Designing a minibinder against acetylglutamate kinase

A protein surface that mixes hydrocarbon with carboxylate groups poses a double problem: a partner must shield the first from water without stripping the second of solvation or polar contacts. The largely helical site considered here, on acetylglutamate kinase from Sphingomonadales, was a surface of this kind.

Target sequence: MAIPVQPRTAPDADAIRSIALKTLNALPAEFRAHLGDVVLIVEEFVDEETLAALGIEHPLDLSGLYHGRPVGDKSSMESGALPDRIHLYRRAILEEWIETGIGLDELVAHVMIHEVGHHFGLSDADMHALEDMVGDA

Starting binder, a helical protein of 74 residues: SRRERNRRKLRKLISKLREIAEKHGLSPTIFRFIDFLEENADGDPIPVLLGLVILYFPIKAKYPEEVEEALREL

Predicted starting complex, target first:
Amino acid sequence: MAIPVQPRTAPDADAIRSIALKTLNALPAEFRAHLGDVVLIVEEFVDEETLAALGIEHPLDLSGLYHGRPVGDKSSMESGALPDRIHLYRRAILEEWIETGIGLDELVAHVMIHEVGHHFGLSDADMHALEDMVGDA
Amino acid sequence: SRRERNRRKLRKLISKLREIAEKHGLSPTIFRFIDFLEENADGDPIPVLLGLVILYFPIKAKYPEEVEEALREL
């Protein structure tokens, strides 16, 4: 959304979560079911344990993370299983937003979708090819 | 324009995914996905991208060579 006067504060976690929910809800419910149960979690930064496990040097370098069971282990939903989680890291997203000038709605959507793609086994090359065809970001 | 060229590639990919789905007799749900992508290919890119990611994975997992060939032909 274009605003003639910039807000005094940066978008908060609720703003980012709202954009992410809008992205999921843009698909009809029939198609969303193929994602299964997924919980959106917005945090300021990825934690140090996760950074170390992923070999990432700086928390600003990680804007999102899909956390859940491997795709091969969830060929059908199990009763009582914990839902998968999509983490969105607010401070990293805002840094990327400032650096790129991309609209925040588009950026948050792409971060979330990119993590979903990797979770399903799509390579960076696969994701870039699909992103290029649908967008001009 | 680059946007127009990218959208032609998108429609071609969707068409090739339909061909793979038809060849292998995939479920009616897959064809409804493909219909959704065709109908929205010129619209909001976000639901299209998310739909592609969800649709592309199960097809690529089963028919990786056919999908890679489809991408090369775009």

Each step applied one or more mutations to the running best binder, initially the starting design, and compared the variant with it. All structures and effects on binding were computed, and none was tested by experiment.

Step 1. The mutation p.Leu74Met changed the binder's last residue, a loop leucine resting on target Met133. Relative to the running best, it seemed to leave predicted complex formation unaffected. Methionine lay against the same target side chain, suggesting that either nonpolar residue could cover it. The starting design was kept.

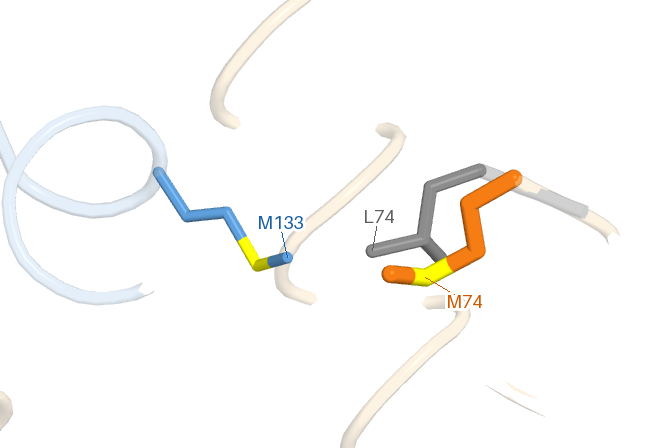
The mutation p.Leu74Met beside target Met133, with the old side chain gray, the new one orange and the target blue. Dashes in these pictures mark polar contacts in a single prediction; a bond that most other predictions lack is treated as absent in the text.

Step 2. In binder helix 2, p.Phe33Val replaced a ring that lay against target Phe31 and His34. The predicted effect on affinity was detrimental. Valine still met Phe31 but no longer reached His34. Its shorter reach may have been responsible, as may the poor fit of β-branched residues in helices. Phenylalanine stayed.

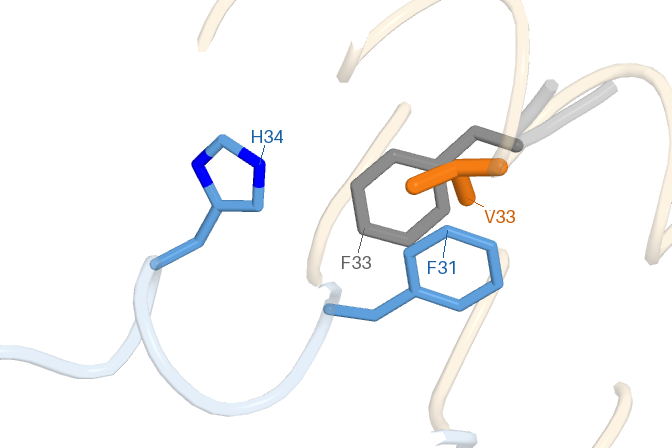
The mutation p.Phe33Val with target Phe31 and His34.

Step 3. One turn along, p.Phe36Trp enlarged the ring covering target Leu27, Pro28 and Phe31. The change merited a look because it improved modelled binding. Tryptophan covered the same residues, while binder Ile46 gained target His110 and binder Phe33 and Val48 lost target His34 and Val134, respectively. A subtle reseating may have helped, but the contacts gave no clear explanation. This variant became the running best.

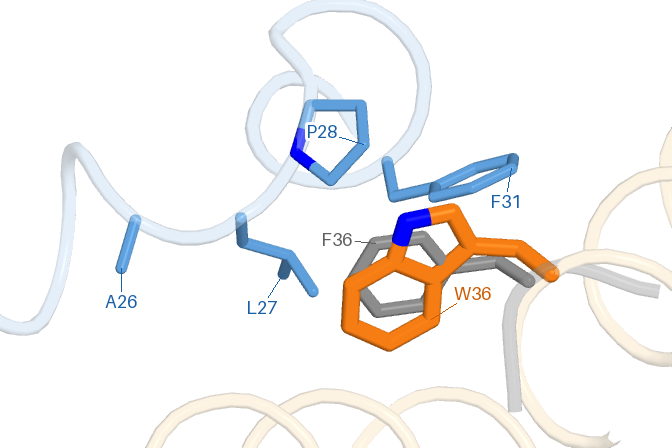
The mutation p.Phe36Trp with target Ala26, Leu27, Pro28 and Phe31.

Step 4. Binder Thr29, in helix 2, only grazed target Glu30 and Phe31. Introducing p.Thr29Glu gave no shift in predicted binding. The glutamate formed no lasting contact with the target, and probably kept its charge in water, clear of Glu30. It was not carried forward.

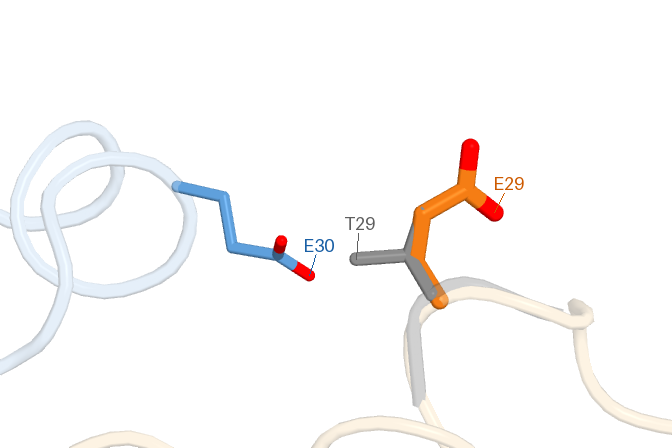
The mutation p.Thr29Glu with target Glu30.

Step 5. The mutation p.Leu74His put a polar ring in place of the terminal leucine on target Met133. Modelled complex formation appeared unchanged from the running best. Histidine scarcely met Met133, and binder Tyr56 lost its hydrogen bond to target Asp126, while binder Lys60 gained one to the backbone of target Gly121. Close packing by the terminal residue was apparently dispensable. Leucine was retained.

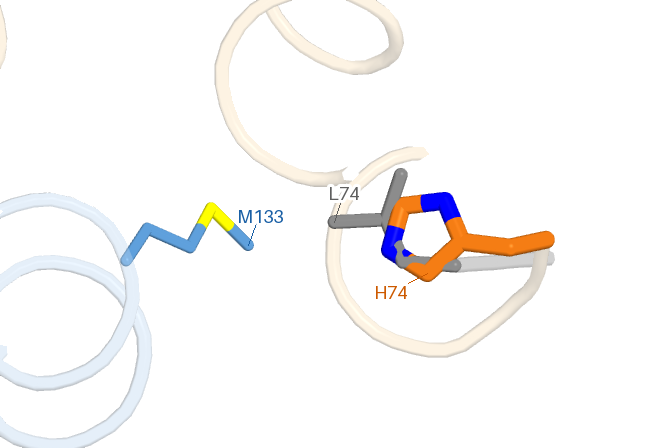
The mutation p.Leu74His with target Met133.

Step 6. The mutations p.Arg2Lys, p.Asn6Thr and p.Phe33Asp were made together. In helix 1, binder Arg2 and Asn6 had hydrogen-bonded to the target backbone at Ala137 and Asp132, respectively, while binder Phe33 touched target Phe31. No effect on affinity was expected from the comparison. Both backbone bonds disappeared, as did the salt bridge from binder Arg3 to target Asp136, but the new aspartate kept the Phe31 contact and hydrogen-bonded to target His34. Gains may have offset losses, or each may have mattered little. The set was not kept.

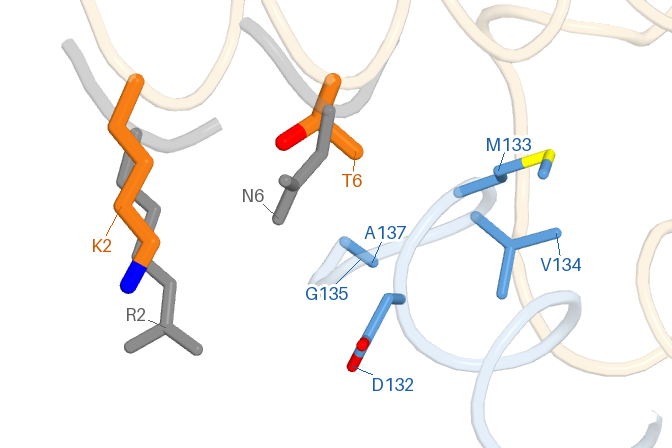
The mutations p.Asn6Thr and p.Arg2Lys with target Asp132, Met133, Val134, Gly135 and Ala137.

Step 7. In helix 3, p.Leu50Lys replaced a leucine nestled among target Thr23, Leu24, Leu27 and Ile113. The mutation was instructive because it severely impaired predicted binding. The binder could no longer be placed reliably on the target, so no new contacts could be described. The likely cause was the cost of removing water from a charged amine in a mostly nonpolar pocket. The running best stood.

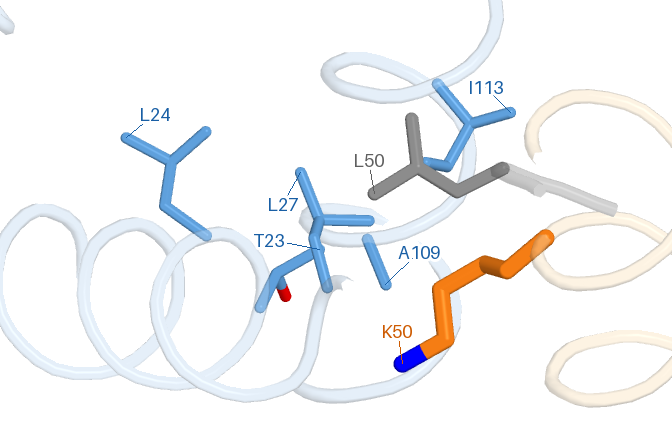
The mutation p.Leu50Lys with target Thr23, Leu24, Leu27, Ala109 and Ile113.

Step 8. The neighbouring binder residue, Leu49, fitted against target Ile113, Leu130, Glu131 and Val134. Introducing p.Leu49Ser brought a decline in computed binding. Serine merely brushed Ile113 and Val134, and its small polar side chain presumably left this hydrophobic patch poorly covered. The variant was set aside.

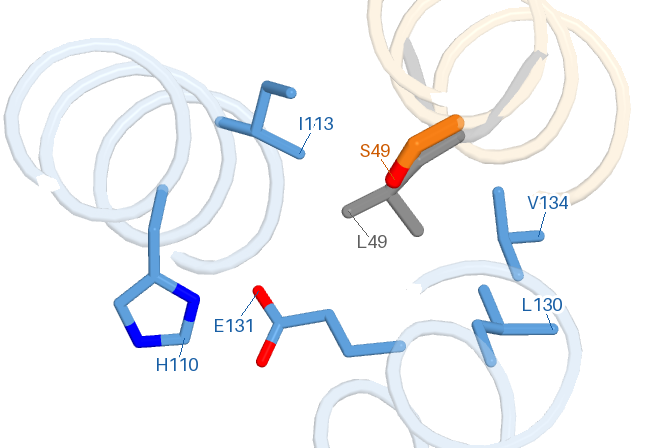
The mutation p.Leu49Ser with target His110, Ile113, Leu130, Glu131 and Val134.

Step 9. Near the start of helix 3, p.Pro45Asn removed a proline that touched target Val134. Relative to the running best, it seemed to disfavor complex formation in the model. Asparagine preserved that contact, but farther along the helix binder Val53 parted from target Val116 and Leu122. Proline's constrained backbone may therefore have helped position the helix. It remained in place.

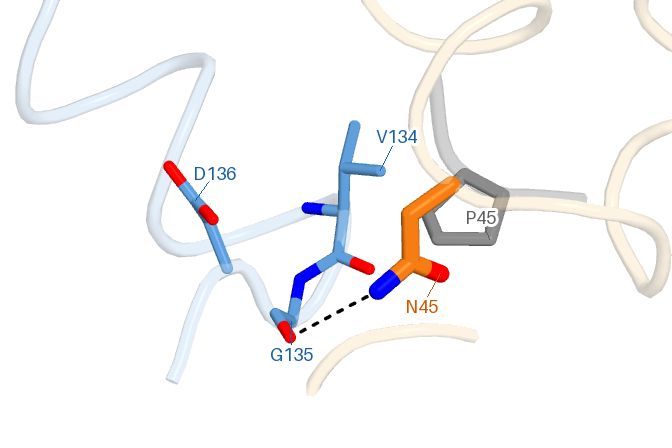
The mutation p.Pro45Asn with target Val134, Gly135 and Asp136.

Step 10. The mutation p.Tyr56Lys replaced a helix 3 tyrosine that lay across target Leu122, Asp126 and Leu130 and hydrogen-bonded to the aspartate. Its computed effect on affinity was detrimental. Lysine held only the Leu122 contact and, despite its charge, formed no salt bridge with Asp126. A broad ring probably covered the leucines better than a flexible chain did. Tyrosine was kept.

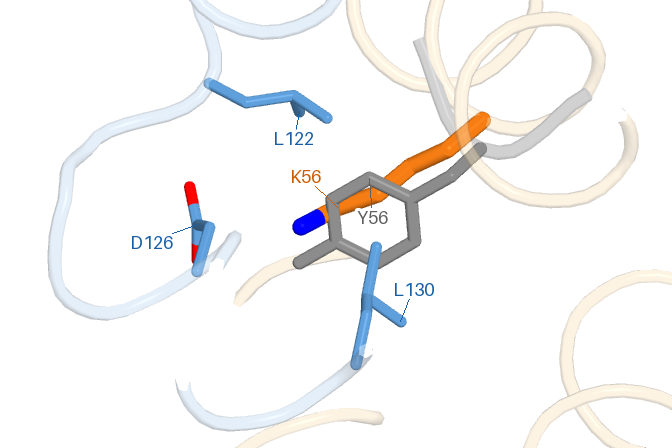
The mutation p.Tyr56Lys with target Leu122, Asp126 and Leu130.

Step 11. This step combined p.Arg7Glu, p.Phe33Met and p.Leu71Met. Binder Arg7, in helix 1, had bonded to the backbone of target Val134 and paired with target Asp136. Binder Phe33 touched target Phe31, and Leu71, in binder helix 4, skimmed target Asp126 and Met133. The combination deserved attention because it improved predicted binding. The methionine at position 33 spanned target Glu30, Phe31 and His34, and that at 71 settled on Met133, while the glutamate lost the arginine's polar contacts. Binder Leu37 also gained Phe31. Broader packing plausibly outweighed the losses, although no single mutation could be credited. All three entered the running best.

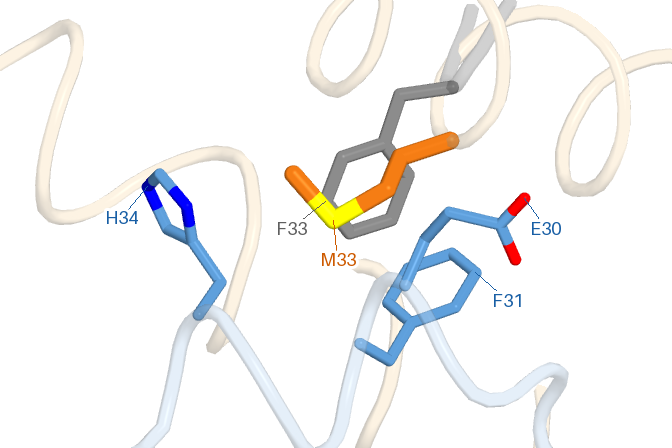
The mutation p.Phe33Met with target Glu30, Phe31 and His34.

Step 12. The mutations p.Asn6His, p.Leu13Ile and p.Gly51Pro altered two helix 1 residues resting on target Met133 and a helix 3 glycine that grazed target Leu27 and Phe31. Introducing them produced a decline in modelled binding. Histidine lost the asparagine's hydrogen bond to the backbone of target Asp132, and isoleucine kept Met133. Proline pressed on Leu27 and Phe31, but binder Trp36, Pro47 and Leu50 each lost some packing. A proline within the helix may have distorted it, though the effects could not be separated. None was retained.

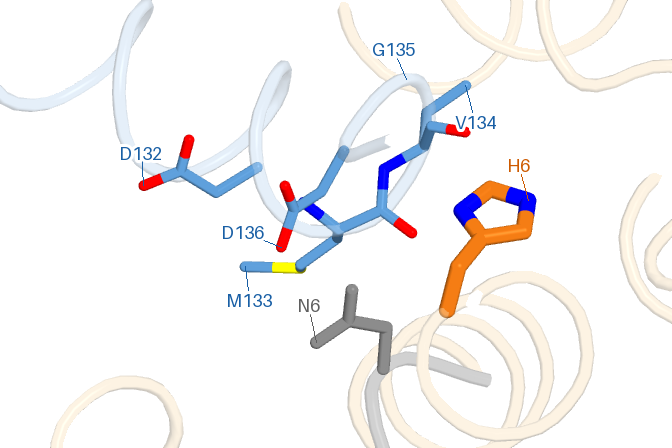
The mutation p.Asn6His with target Asp132, Met133, Val134, Gly135 and Asp136.

Step 13. Helix 3 received p.Pro47Met, p.Ile54Met and p.Tyr56His. The proline had touched target Ala26; the isoleucine, target Phe31, His34 and Leu35; and the tyrosine, target Leu122, Asp126 and Leu130. Against the running best, the set was predicted to disfavor complex formation. Binder Met47 added target Thr23, binder Met54 exchanged His34 for target Phe120, and the new histidine kept Leu122 and Leu130 but not the hydrogen bond to Asp126. Packing remained extensive, so the contacts did not identify a cause. The running best was unchanged.

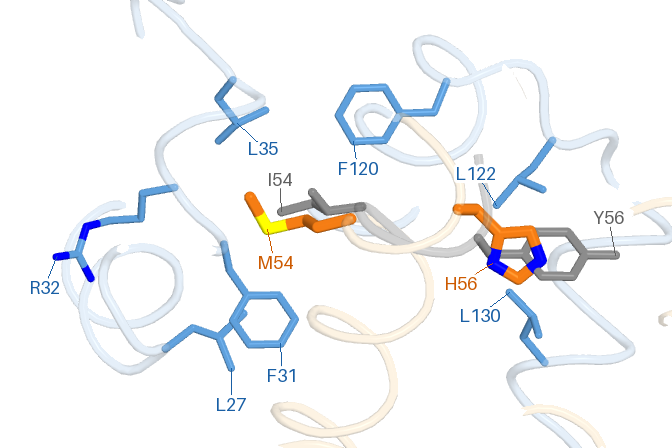
The mutations p.Ile54Met and p.Tyr56His with target residues including Phe31, Leu35, Phe120, Leu122 and Leu130.

Step 14. The mutations p.Ile30Glu, p.Leu49Ser and p.Leu52Glu made three binder side chains polar. Ile30, in helix 2, had lightly touched target His34; in helix 3, Leu49 met target Ile113, Leu130, Glu131 and Val134, and binder Leu52 shared Leu130. The predicted effect on affinity was strongly detrimental, and no dependable bound arrangement emerged. Serine alone had been less damaging in step 8, on an earlier background, so the glutamates probably added to the harm, perhaps by placing charge against Leu130. The set was discarded.

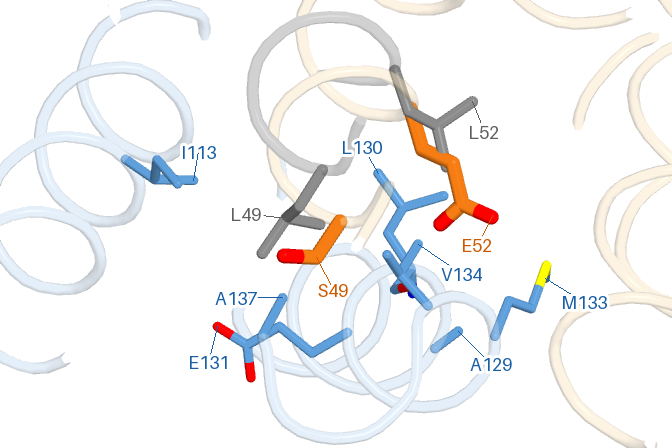
The mutations p.Leu49Ser and p.Leu52Glu, laid onto the earlier design's pose, with target residues including Ile113, Leu130, Glu131 and Val134.

Step 15. In helix 2, p.Trp36Val removed the large ring covering target Leu27, Pro28 and Phe31. The result was worth noting because predicted binding hardly moved. Valine retained Pro28 and Phe31, while binder Ile54 picked up Leu27. Neighbours could apparently compensate in this background, so bulk alone was an unlikely explanation for step 3. Tryptophan stayed.

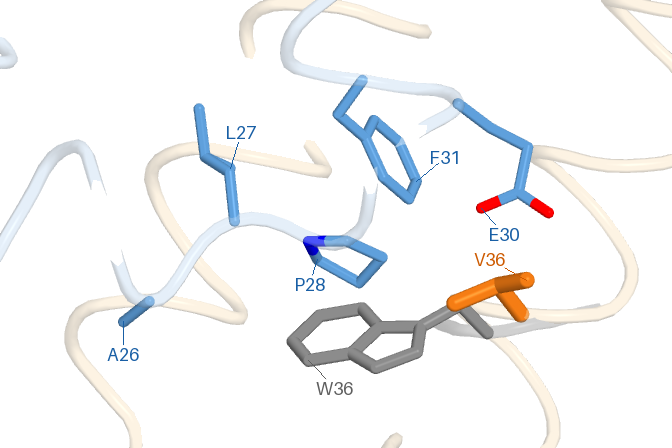
The mutation p.Trp36Val with target Ala26, Leu27, Pro28, Glu30 and Phe31.

Step 16. Binder Leu50 still sat among target Thr23, Leu24, Leu27 and Ile113. Introducing p.Leu50Ala yielded no appreciable shift in computed binding. Alanine reached only Ile113. Read alongside step 7, this suggested that the pocket tolerated incomplete filling far better than it tolerated a long, charged side chain. The running best kept its leucine.

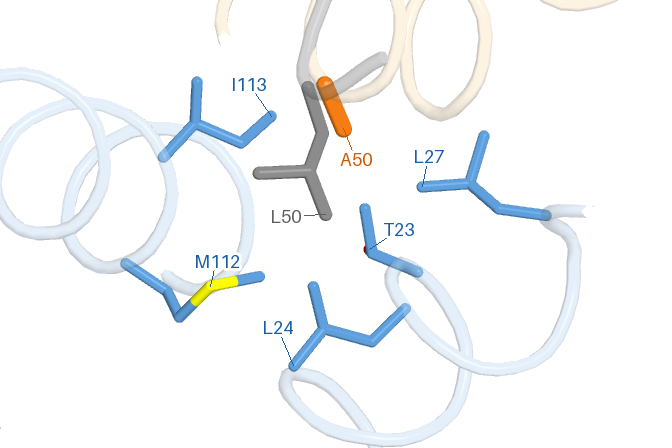
The mutation p.Leu50Ala with target Thr23, Leu24, Leu27, Met112 and Ile113.

Step 17. The mutation p.Leu37Arg replaced a helix 2 leucine that leaned on target Phe31. Relative to the running best, it seemed to disfavor modelled complex formation strongly. Arginine found no stable partner on the target. The lost contact alone hardly explained this, since it had also vanished in step 15 without penalty. A bulky, charged residue may instead have disturbed packing within the binder or beside Phe31. The mutation was dropped.

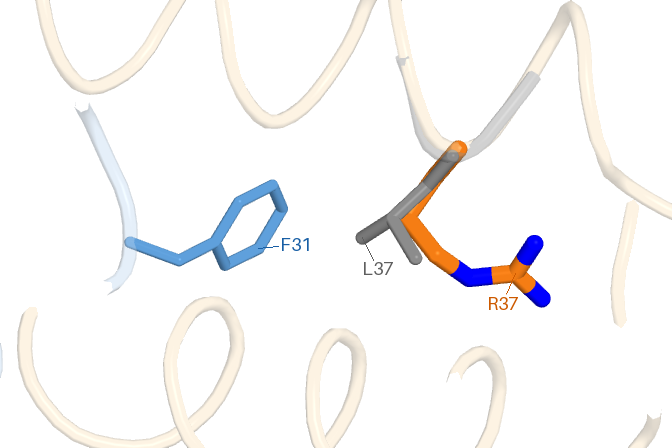
The mutation p.Leu37Arg with target Phe31.

Step 18. In helix 3, p.Phe57Gly removed a side chain that contacted target Val71 and Phe120. The predicted effect on affinity was beneficial. Glycine made only glancing contact with target Phe120 and Leu122, but binder Pro58 now rested on Phe120, and binder Tyr56 lost its hydrogen bond to target Asp126. Removing the ring may have let this part of the helix sit more comfortably against the target. The mutation was carried forward.

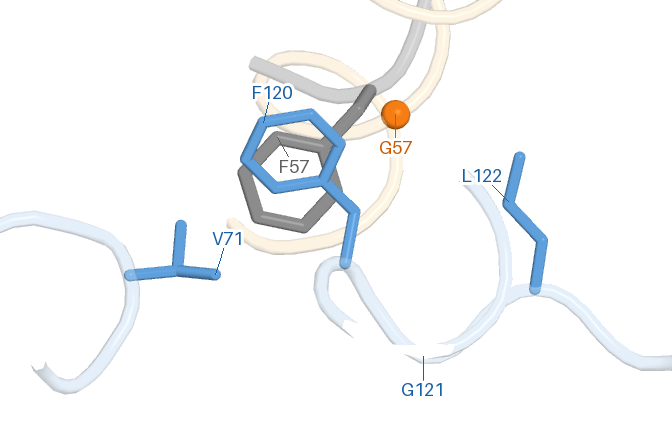
The mutation p.Phe57Gly with target Val71, Phe120, Gly121 and Leu122.

The variant from step 18 ranked highest in the series, carrying p.Arg7Glu, p.Phe33Met, p.Phe36Trp, p.Phe57Gly and p.Leu71Met. Its predicted binding was far better than that of the starting design, and its interface was modelled with confidence.

Final binder sequence: SRRERNERKLRKLISKLREIAEKHGLSPTIFRMIDWLEENADGDPIPVLLGLVILYGPIKAKYPEEVEEAMREL

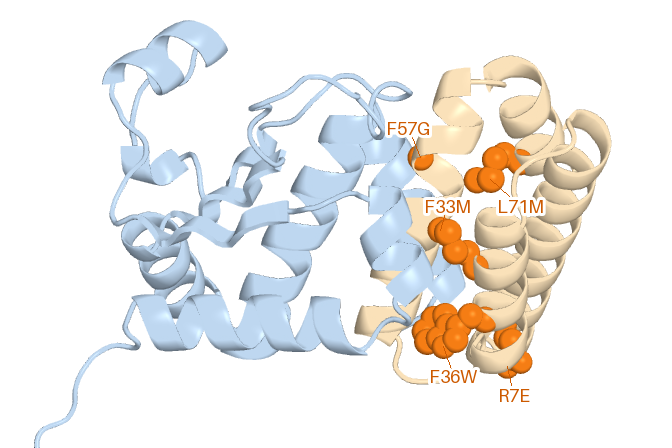
The whole final complex, with the target pale blue, the binder pale orange and the side chains that differ from the start as orange spheres.

The predictions favored a binder that laid a nonpolar face of helix 3 against the target's helices. They preferred leucine to serine at binder position 49, against target Ile113, Leu130 and Val134, and accepted either leucine or alanine at 50. They also favored proline at 45, tyrosine at 56 over target Leu122 and Leu130, and glycine rather than phenylalanine at 57, beside target Phe120. Binder Ile46, Leu52, Val53 and Ile54 extended this face but were never varied alone.

Around target Phe31, the favored binder carried methionine at 33, tryptophan at 36 and leucine at 37. The methionine was assessed only in combination, and valine could stand in at 36 in the later background. Binder Leu10, Leu13 and Met71 covered target Met133, and binder Arg32 and Lys60 paired with target Glu30 and Asp126, while positions 29 and 74 tolerated the substitutions tried. Above all, the predictions argued against positive charge at binder positions 37 and 50, and against replacing several hydrophobic contacts with polar or acidic side chains at once.